The target, a glycosyl hydrolase-related protein from Actinomycetes: MAGGYAMNLPLLTVKGGAAAVPDPLVTTDGDAAVIEAIKLADDRSGDVIVRLYESLGGQAATVVRPAFPIASVVETDLLERPIAEVAHDGGGVPLRLRAFQIRTLRIRPCPGLRR

The starting binder, an antibody Fv: VH: EVQLVESGGGLVQPGGSLRLSCAASGFTFRHSEMNWVRQAPGKGLEWVGEIESELYNYTTHYAESVKGRFTISRDDSKNSLYLQMNSLKTEDTAVYYCARLLFTPNKDLDGKPLLYPWGQGTTVTVSS VL: DIVMTQTPLSLSVTPGQPASISCKSSQSLRLKEKYTLLNWVLQKPGQSPQRLIYEASNRASGVPDRFSGSGSGTDFTLKISRVEAEDVGVYYCMQLLSDPTFGQGTKLEIK

The two are predicted to dock like this:
Amino acid sequence: MAGGYAMNLPLLTVKGGAAAVPDPLVTTDGDAAVIEAIKLADDRSGDVIVRLYESLGGQAATVVRPAFPIASVVETDLLERPIAEVAHDGGGVPLRLRAFQIRTLRIRPCPGLRR
Amino acid sequence: EVQLVESGGGLVQPGGSLRLSCAASGFTFRHSEMNWVRQAPGKGLEWVGEIESELYNYTTHYAESVKGRFTISRDDSKNSLYLQMNSLKTEDTAVYYCARLLFTPNKDLDGKPLLYPWGQGTTVTVSS
Amino acid sequence: DIVMTQTPLSLSVTPGQPASISCKSSQSLRLKEKYTLLNWVLQKPGQSPQRLIYEASNRASGVPDRFSGSGSGTDFTLKISRVEAEDVGVYYCMQLLSDPTFGQGTKLEIK
Repeated sequence: MAGGYAMNLPLLTVKGGAAAVPDPLVTTDGDAAVIEAIKLADDRSGDVIVRLYESLGGQAATVVRPAFPIASVVETDLLERPIAEVAHDGGGVPLRLRAFQIRTLRIRPCPGLRR
Repeated sequence: EVQLVESGGGLVQPGGSLRLSCAASGFTFRHSEMNWVRQAPGKGLEWVGEIESELYNYTTHYAESVKGRFTISRDDSKNSLYLQMNSLKTEDTAVYYCARLLFTPNKDLDGKPLLYPWGQGTTVTVSS
Repeated sequence: DIVMTQTPLSLSVTPGQPASISCKSSQSLRLKEKYTLLNWVLQKPGQSPQRLIYEASNRASGVPDRFSGSGSGTDFTLKISRVEAEDVGVYYCMQLLSDPTFGQGTKLEIK
């Protein structure tokens, strides 16, 4: 379901042109939490890796919102080693970031019509 | 079993220094942010500060009442949390707890709920 | 800082009777549509604090179902449907939207 390549290939919209901007695979709320990178996991599981950081020099609470329903979320270190499962509500992942903090999530999509 | 055990409290004069320790067991300490919370005699709970895990470079944050005087540190090889208190004031008299505080519930990699323990506390008395 | 205000500060209850504790925050503790970043903590006599309720209404593991939390935004309530002797202690609300701050505490006693 997730189109990792769509999120890795940003589109530029130019004046006077008809350009389609694909829906983002993952978004965050507000301006302070910035998605730095989105990629598919190296093990080809279909999991989505999201790296985000706090950009304004203060603390921020946000919700990370994938375009797909969430089966599970694991926080990882900067080398993508798993640390802990992270709470979610099936559609969003609430996080708190300290000033300039980097957080990396591994998000497993629900397998469609099952479960 | 999950435990946090504070030590190092005692009687000290205003302007003095004291170092508190908190020994952790029963959970993966190195992955956890850790907090100090204090309680003055007959008063409520007051957050003192936190220290992040190694993942977040051990960054510390403090309540305004203690900034510049208190320093939180940790030694993950010893599963230990520390509070260095300098320039102590009579207002710093309290029971000091180490605690794990998280704003959302998380689970460890085995799917077990993370625990939010508080230690038993250690008493600091600042008086002349 | 987010100021947390509890009422009452002291409560004396006959065993078997209900109790209700109010907590108000100086600003909303709601993170977007769904998450309310308020916990309730109990400190029993001679013990360290322990978590009762997280996200305003969810009971922590091992907490009896006579405890319930409610509210959103800035106004929160902890209810005990039937107070038992083991429920004595000081109840604190705590916000986690930012650096933690606590209410003043509500001391619950048995008549």

The site is mostly strands and their neighboring loops. The heavy chain's CDR-H3 lies across target residues P82 to A87 and P94 to R96, while CDR-H2 reaches E75, R98, Q101 and R103. The light chain's CDR-L1 covers A61, V63 and D89, and CDR-L3 meets R96 and R98.

Binder residues carry H: or L: for their chain, and target residues have no prefix. Numbering is sequential along each chain, not by an antibody scheme. All structures here are computed, so every effect on binding is a prediction rather than a measurement. Each variant builds on the current lead, initially the starting binder.

Here's the takeaway for H:T104K: predicted binding deteriorates sharply. The CDR-H3 threonine rests against P94, and with lysine there the complex has no reliable modeled arrangement. A long, charged side chain probably fits poorly against that nonpolar ring.

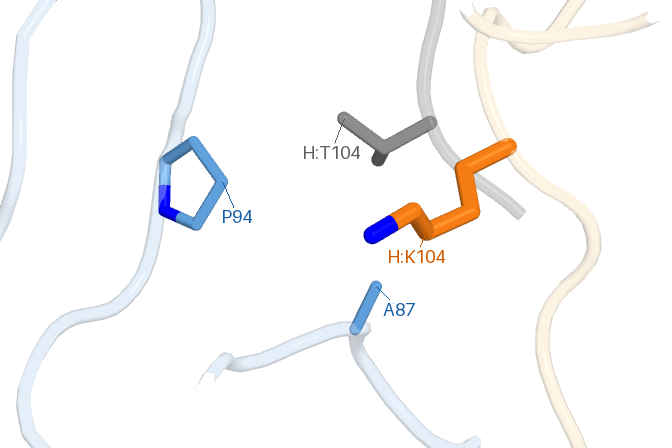
H:T104K beside A87 and P94, with the old side chain gray, the new one orange and target residues blue. The close-ups each come from a single predicted structure, whose polar contacts are dashed; the text follows the consensus of the predictions, so the two can differ.

Against the current lead, the variant with H:Y56A and H:F103S loses heavily on predicted affinity. H:Y56 hydrogen-bonds to E75 and R103 and lies against Q101 and R103, while H:F103 covers P94, L95 and R96. Without both rings no convincing complex forms, though the damage can't be assigned to either alone.

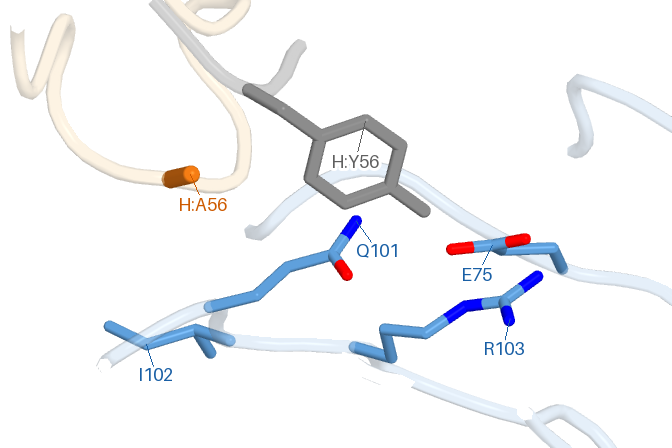
H:Y56A with E75, Q101, I102 and R103.

Here's my read on H:P105R: a large expected loss in affinity. The proline sits against A87, and the arginine variant has no trustworthy placement. Either the added charge and bulk or the loss of proline's rigidity could be responsible.

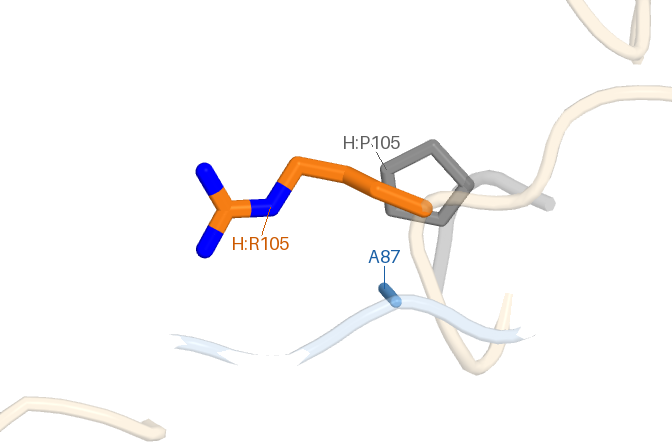
H:P105R next to A87.

H:K107R with L:K32T: a better binder, by prediction. The arginine keeps the backbone-to-backbone hydrogen bond with E85 and adds packing against that residue. L:K32 only grazes D29, V63 and R65, whereas threonine settles onto V63, plausibly helped by its methyl group. H:F103 also gains contact with A61, and H:N106 with V86. Either mutation may drive the gain, and both carry forward.

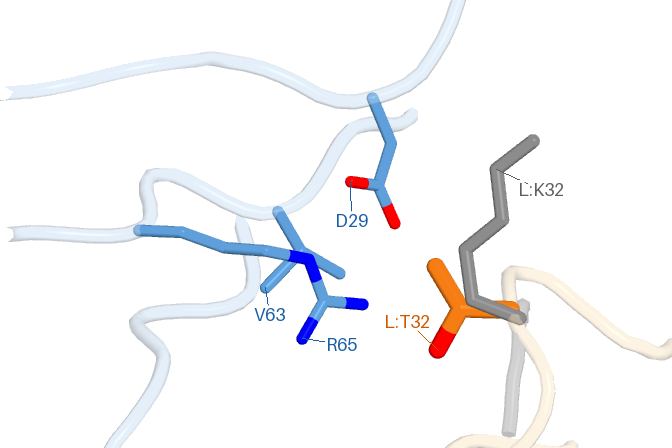
L:K32T among D29, V63 and R65.

For H:L109N, the predicted outcome is a steep loss of affinity. Leucine lies on the nonpolar run of P82, I83 and A84, while polar asparagine leaves it and merely brushes E85. H:N106 gains a hydrogen bond to the E85 backbone, but H:R107 loses its hold on E85 and L:T32 comes off V63. The leucine appears to anchor its loop.

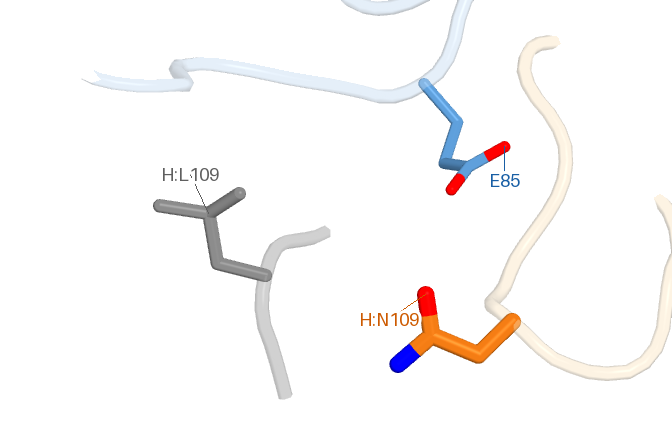
H:L109N near E85, with the old binder laid onto the new pose.

Compared with the current lead, the binder carrying H:E33D and H:P105K shows a large loss of computed affinity. H:E33 in CDR-H1 forms a salt bridge with R96, but aspartate, a carbon shorter, makes no consistent contact. Lysine, like the proline in this lead, hardly reaches A87, and the binder shifts on the target. The missing bridge is a plausible cause, though the lysine may contribute.

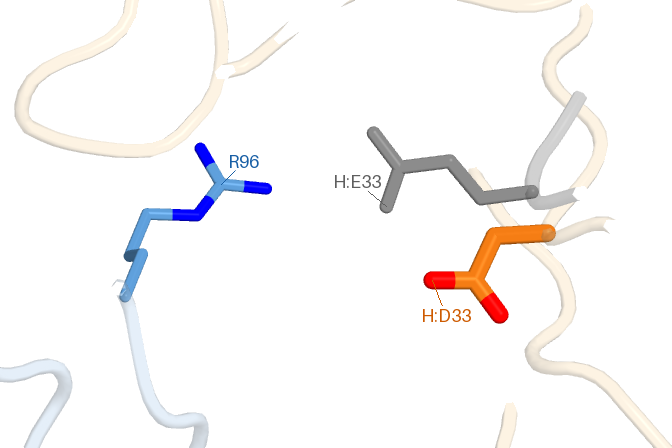
H:E33D and the target's R96.

The takeaway for L:L96S with L:D99Q: modeled binding deteriorates badly. The L:L96 backbone hydrogen-bonds to R96, and L:D99 pairs with the positive R98. Neutral glutamine cannot make that salt bridge, and serine may support the loop less well, but the variant's structure is too uncertain to tell.

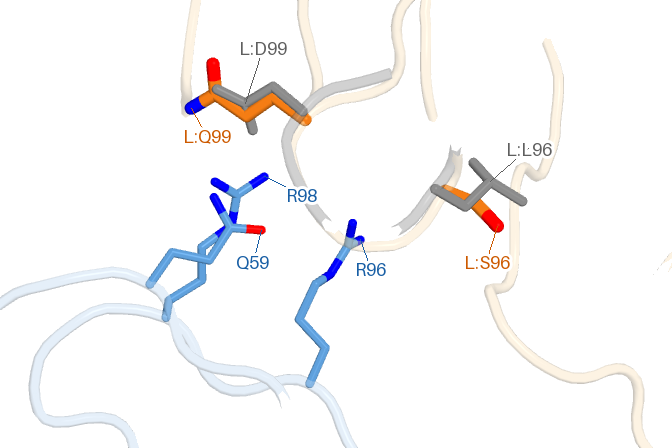
L:D99Q and L:L96S with Q59, R96 and R98, the variant laid onto the earlier design's pose.

Against the current lead, the L:Y35F variant wins on predicted affinity. In that lead the tyrosine contacts D89 and P94, without the hydrogen bonds it makes in the starting model. Phenylalanine keeps those contacts and extends to A87 and H88, perhaps because the ring fits more snugly without a hydroxyl. L:T32 gains a hydrogen bond to D89, while H:F103 lets go of A61 and H:N106 of V86. The mutation carries forward.

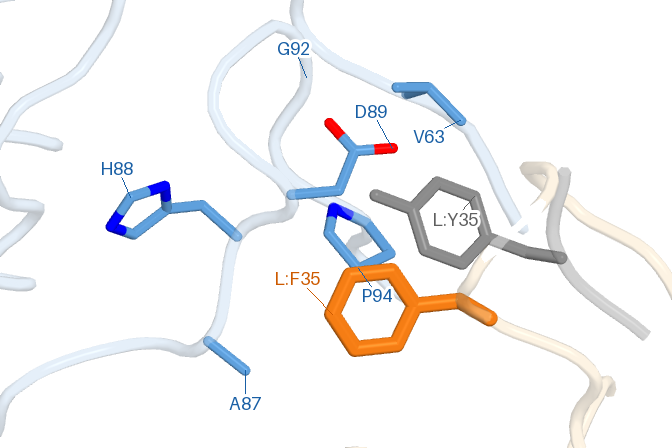
L:Y35F with V63, A87, H88, D89, G92 and P94.

My read on H:G111S with L:L96F: a major drop in expected affinity. The glycine only skims E85, and the leucine bonds to R96 through its backbone. The variant can't be placed with confidence. Larger side chains might distort either loop, but the contacts don't settle it.

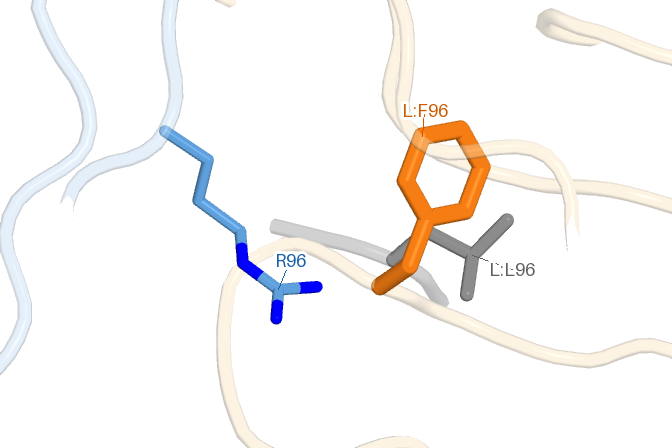
L:L96F beside R96.

H:D108S with L:F35I: a far worse binder in the model. H:D108 has just a glancing contact with E85, whereas L:F35 spreads over A87, H88, D89 and P94. No dependable complex emerges. I suspect the trade of a flat ring for branched isoleucine, although the aspartate could matter for loop shape.

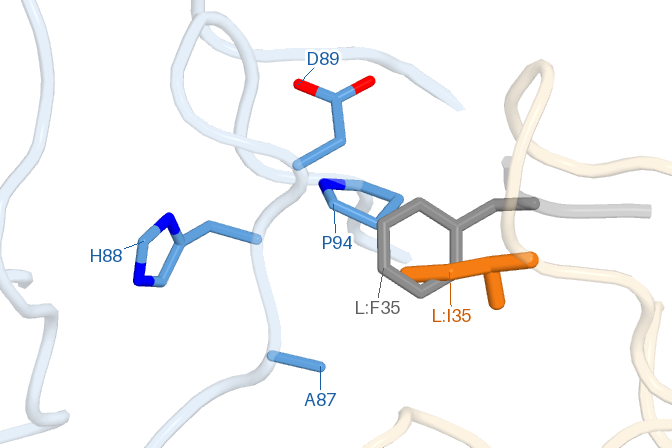
L:F35I with A87, H88, D89 and P94.

For H:Y56S with L:F35L, the prediction is a severe loss of affinity. Serine still touches Q101 and finds a hydrogen bond to the I102 backbone, but gives up E75 and R103. Leucine retains only P94. H:H61 picks up A99, while H:F103 slips off P94 and L95, and H:T104 off P94. Both replacements seem too small to span what the rings cover.

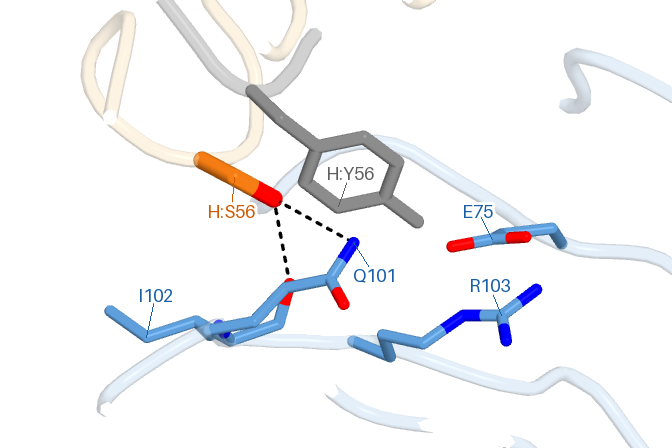
H:Y56S with E75, Q101, I102 and R103.

Relative to the current lead, the binder carrying H:F103L shows much lower predicted affinity. The ring lies along P94, L95 and R96, and leucine leaves the binding mode unresolved. Since this mutation comes alone, it suggests that hydrophobicity is not enough here without the ring's size or flatness.

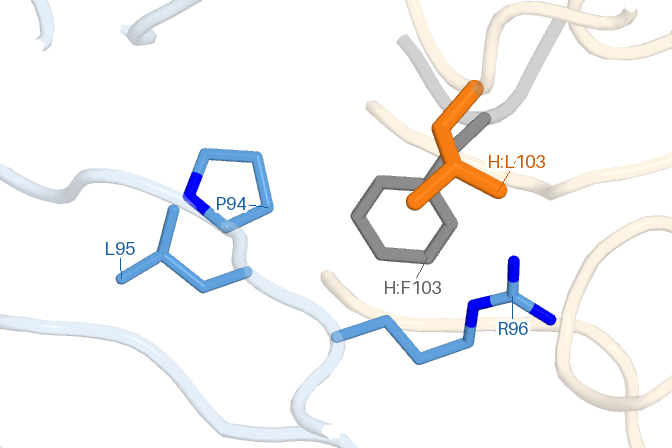
H:F103L against P94, L95 and R96.

Here's the takeaway for H:P105M with L:L97I: predicted binding improves. Methionine touches A87 more lightly than proline does, and neighboring H:T104 now packs there. Isoleucine contacts A61 just as leucine does. These small changes don't clearly explain the gain or say which mutation supplies it. Both join the current lead.

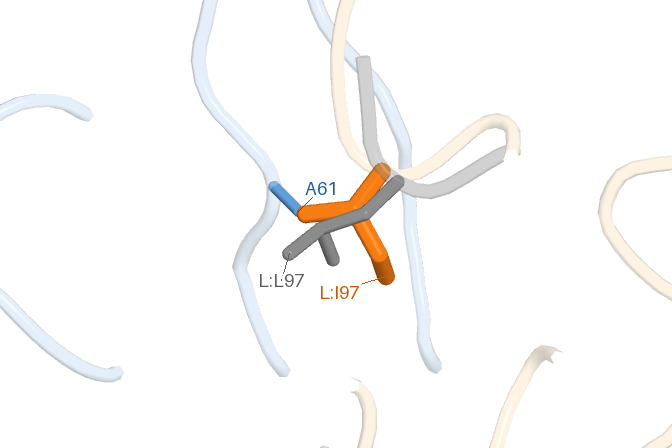
L:L97I next to A61.

Against the current lead, the H:M105Q variant roughly ties on computed affinity. Both side chains only graze A87, which may be why a polar one serves about as well as a nonpolar one. Methionine stays.

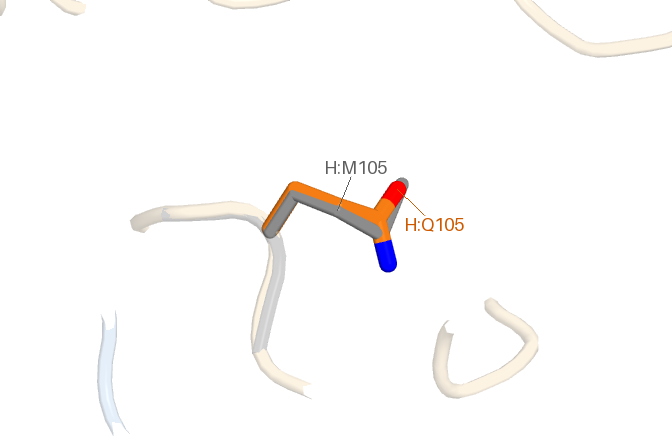
H:M105Q, with no target residue close enough to draw.

My read on H:G111R with L:S98L: a large predicted loss in affinity. Arginine, like glycine, scarcely meets E85. Where serine only brushes Q59 and R96, leucine presses on Q59 and A60 and makes a backbone hydrogen bond to R96. Packing also appears between H:L55 and I83, H:Y56 and E75, and L:L31 and P94.

However, L:L96 loses its own bond to R96, H:T104 leaves A87, and H:N106 loses a hydrogen bond to the A87 backbone. Those losses may outweigh the additions, or CDR-H3 may need glycine's flexibility.

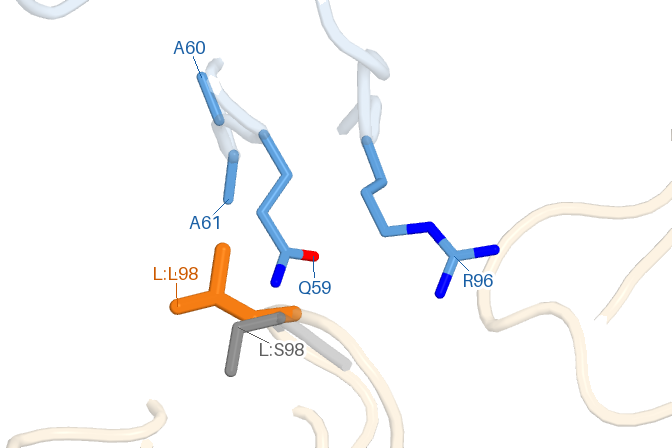
L:S98L with Q59, A60, A61 and R96.

H:F103P: a much worse binder, by prediction. The ring covering P94, L95 and R96 is gone, and no credible complex remains. Proline also constrains the backbone, but losing the ring is the explanation that fits serine and leucine too.

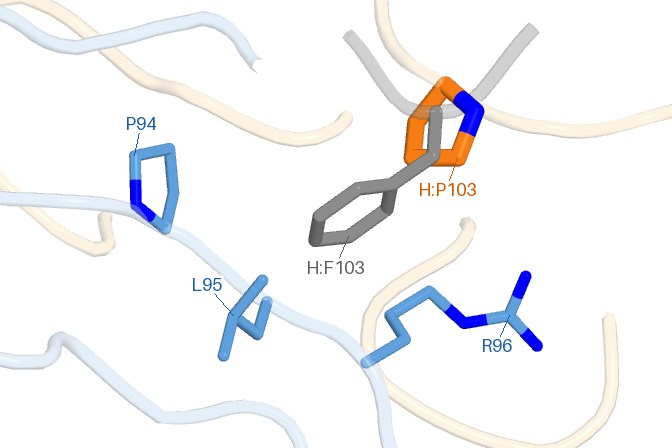
H:F103P beside P94, L95 and R96.

The best design overall carries H:P105M, H:K107R, L:K32T, L:Y35F and L:L97I. It has a confidently modeled interface and is predicted to bind far better than the start.

Its sequence: VH: EVQLVESGGGLVQPGGSLRLSCAASGFTFRHSEMNWVRQAPGKGLEWVGEIESELYNYTTHYAESVKGRFTISRDDSKNSLYLQMNSLKTEDTAVYYCARLLFTMNRDLDGKPLLYPWGQGTTVTVSS VL: DIVMTQTPLSLSVTPGQPASISCKSSQSLRLTEKFTLLNWVLQKPGQSPQRLIYEASNRASGVPDRFSGSGSGTDFTLKISRVEAEDVGVYYCMQLISDPTFGQGTKLEIK

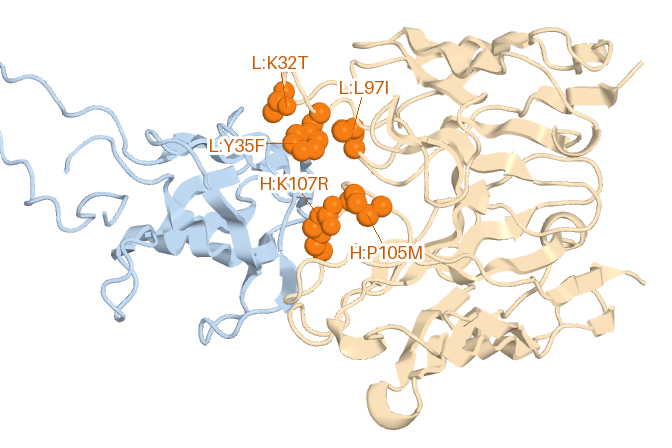
The whole final complex, with the target pale blue, the binder pale orange and side chains that differ from the start as orange spheres.

So what does this target want? The predictions favor well-shaped nonpolar packing: phenylalanine at H:103 along P94 to R96, leucine at H:109 on P82 to A84, and phenylalanine at L:35 over A87 to D89 and P94. Compact threonine suits H:104, beside A87 and P94.

Around that core, with the evidence coming from paired mutations, they favor a hydrogen-bonding tyrosine at H:56 and acidic residues facing R96 and R98, namely glutamate at H:33 and aspartate at L:99. H:E50, never varied, bridges both arginines in the final model. Arginine at H:107 with threonine at L:32 is a favored pair, as is methionine at H:105 with isoleucine at L:97, and neutral glutamine does about as well at H:105.

The predictions argue against replacing the aromatic rings with smaller side chains, making H:109 polar, putting positive charge at H:104 or H:105, and shortening or neutralizing those acids. More tentatively, they also disfavor extra bulk at H:111, L:96 and L:98, even when it brings new contacts.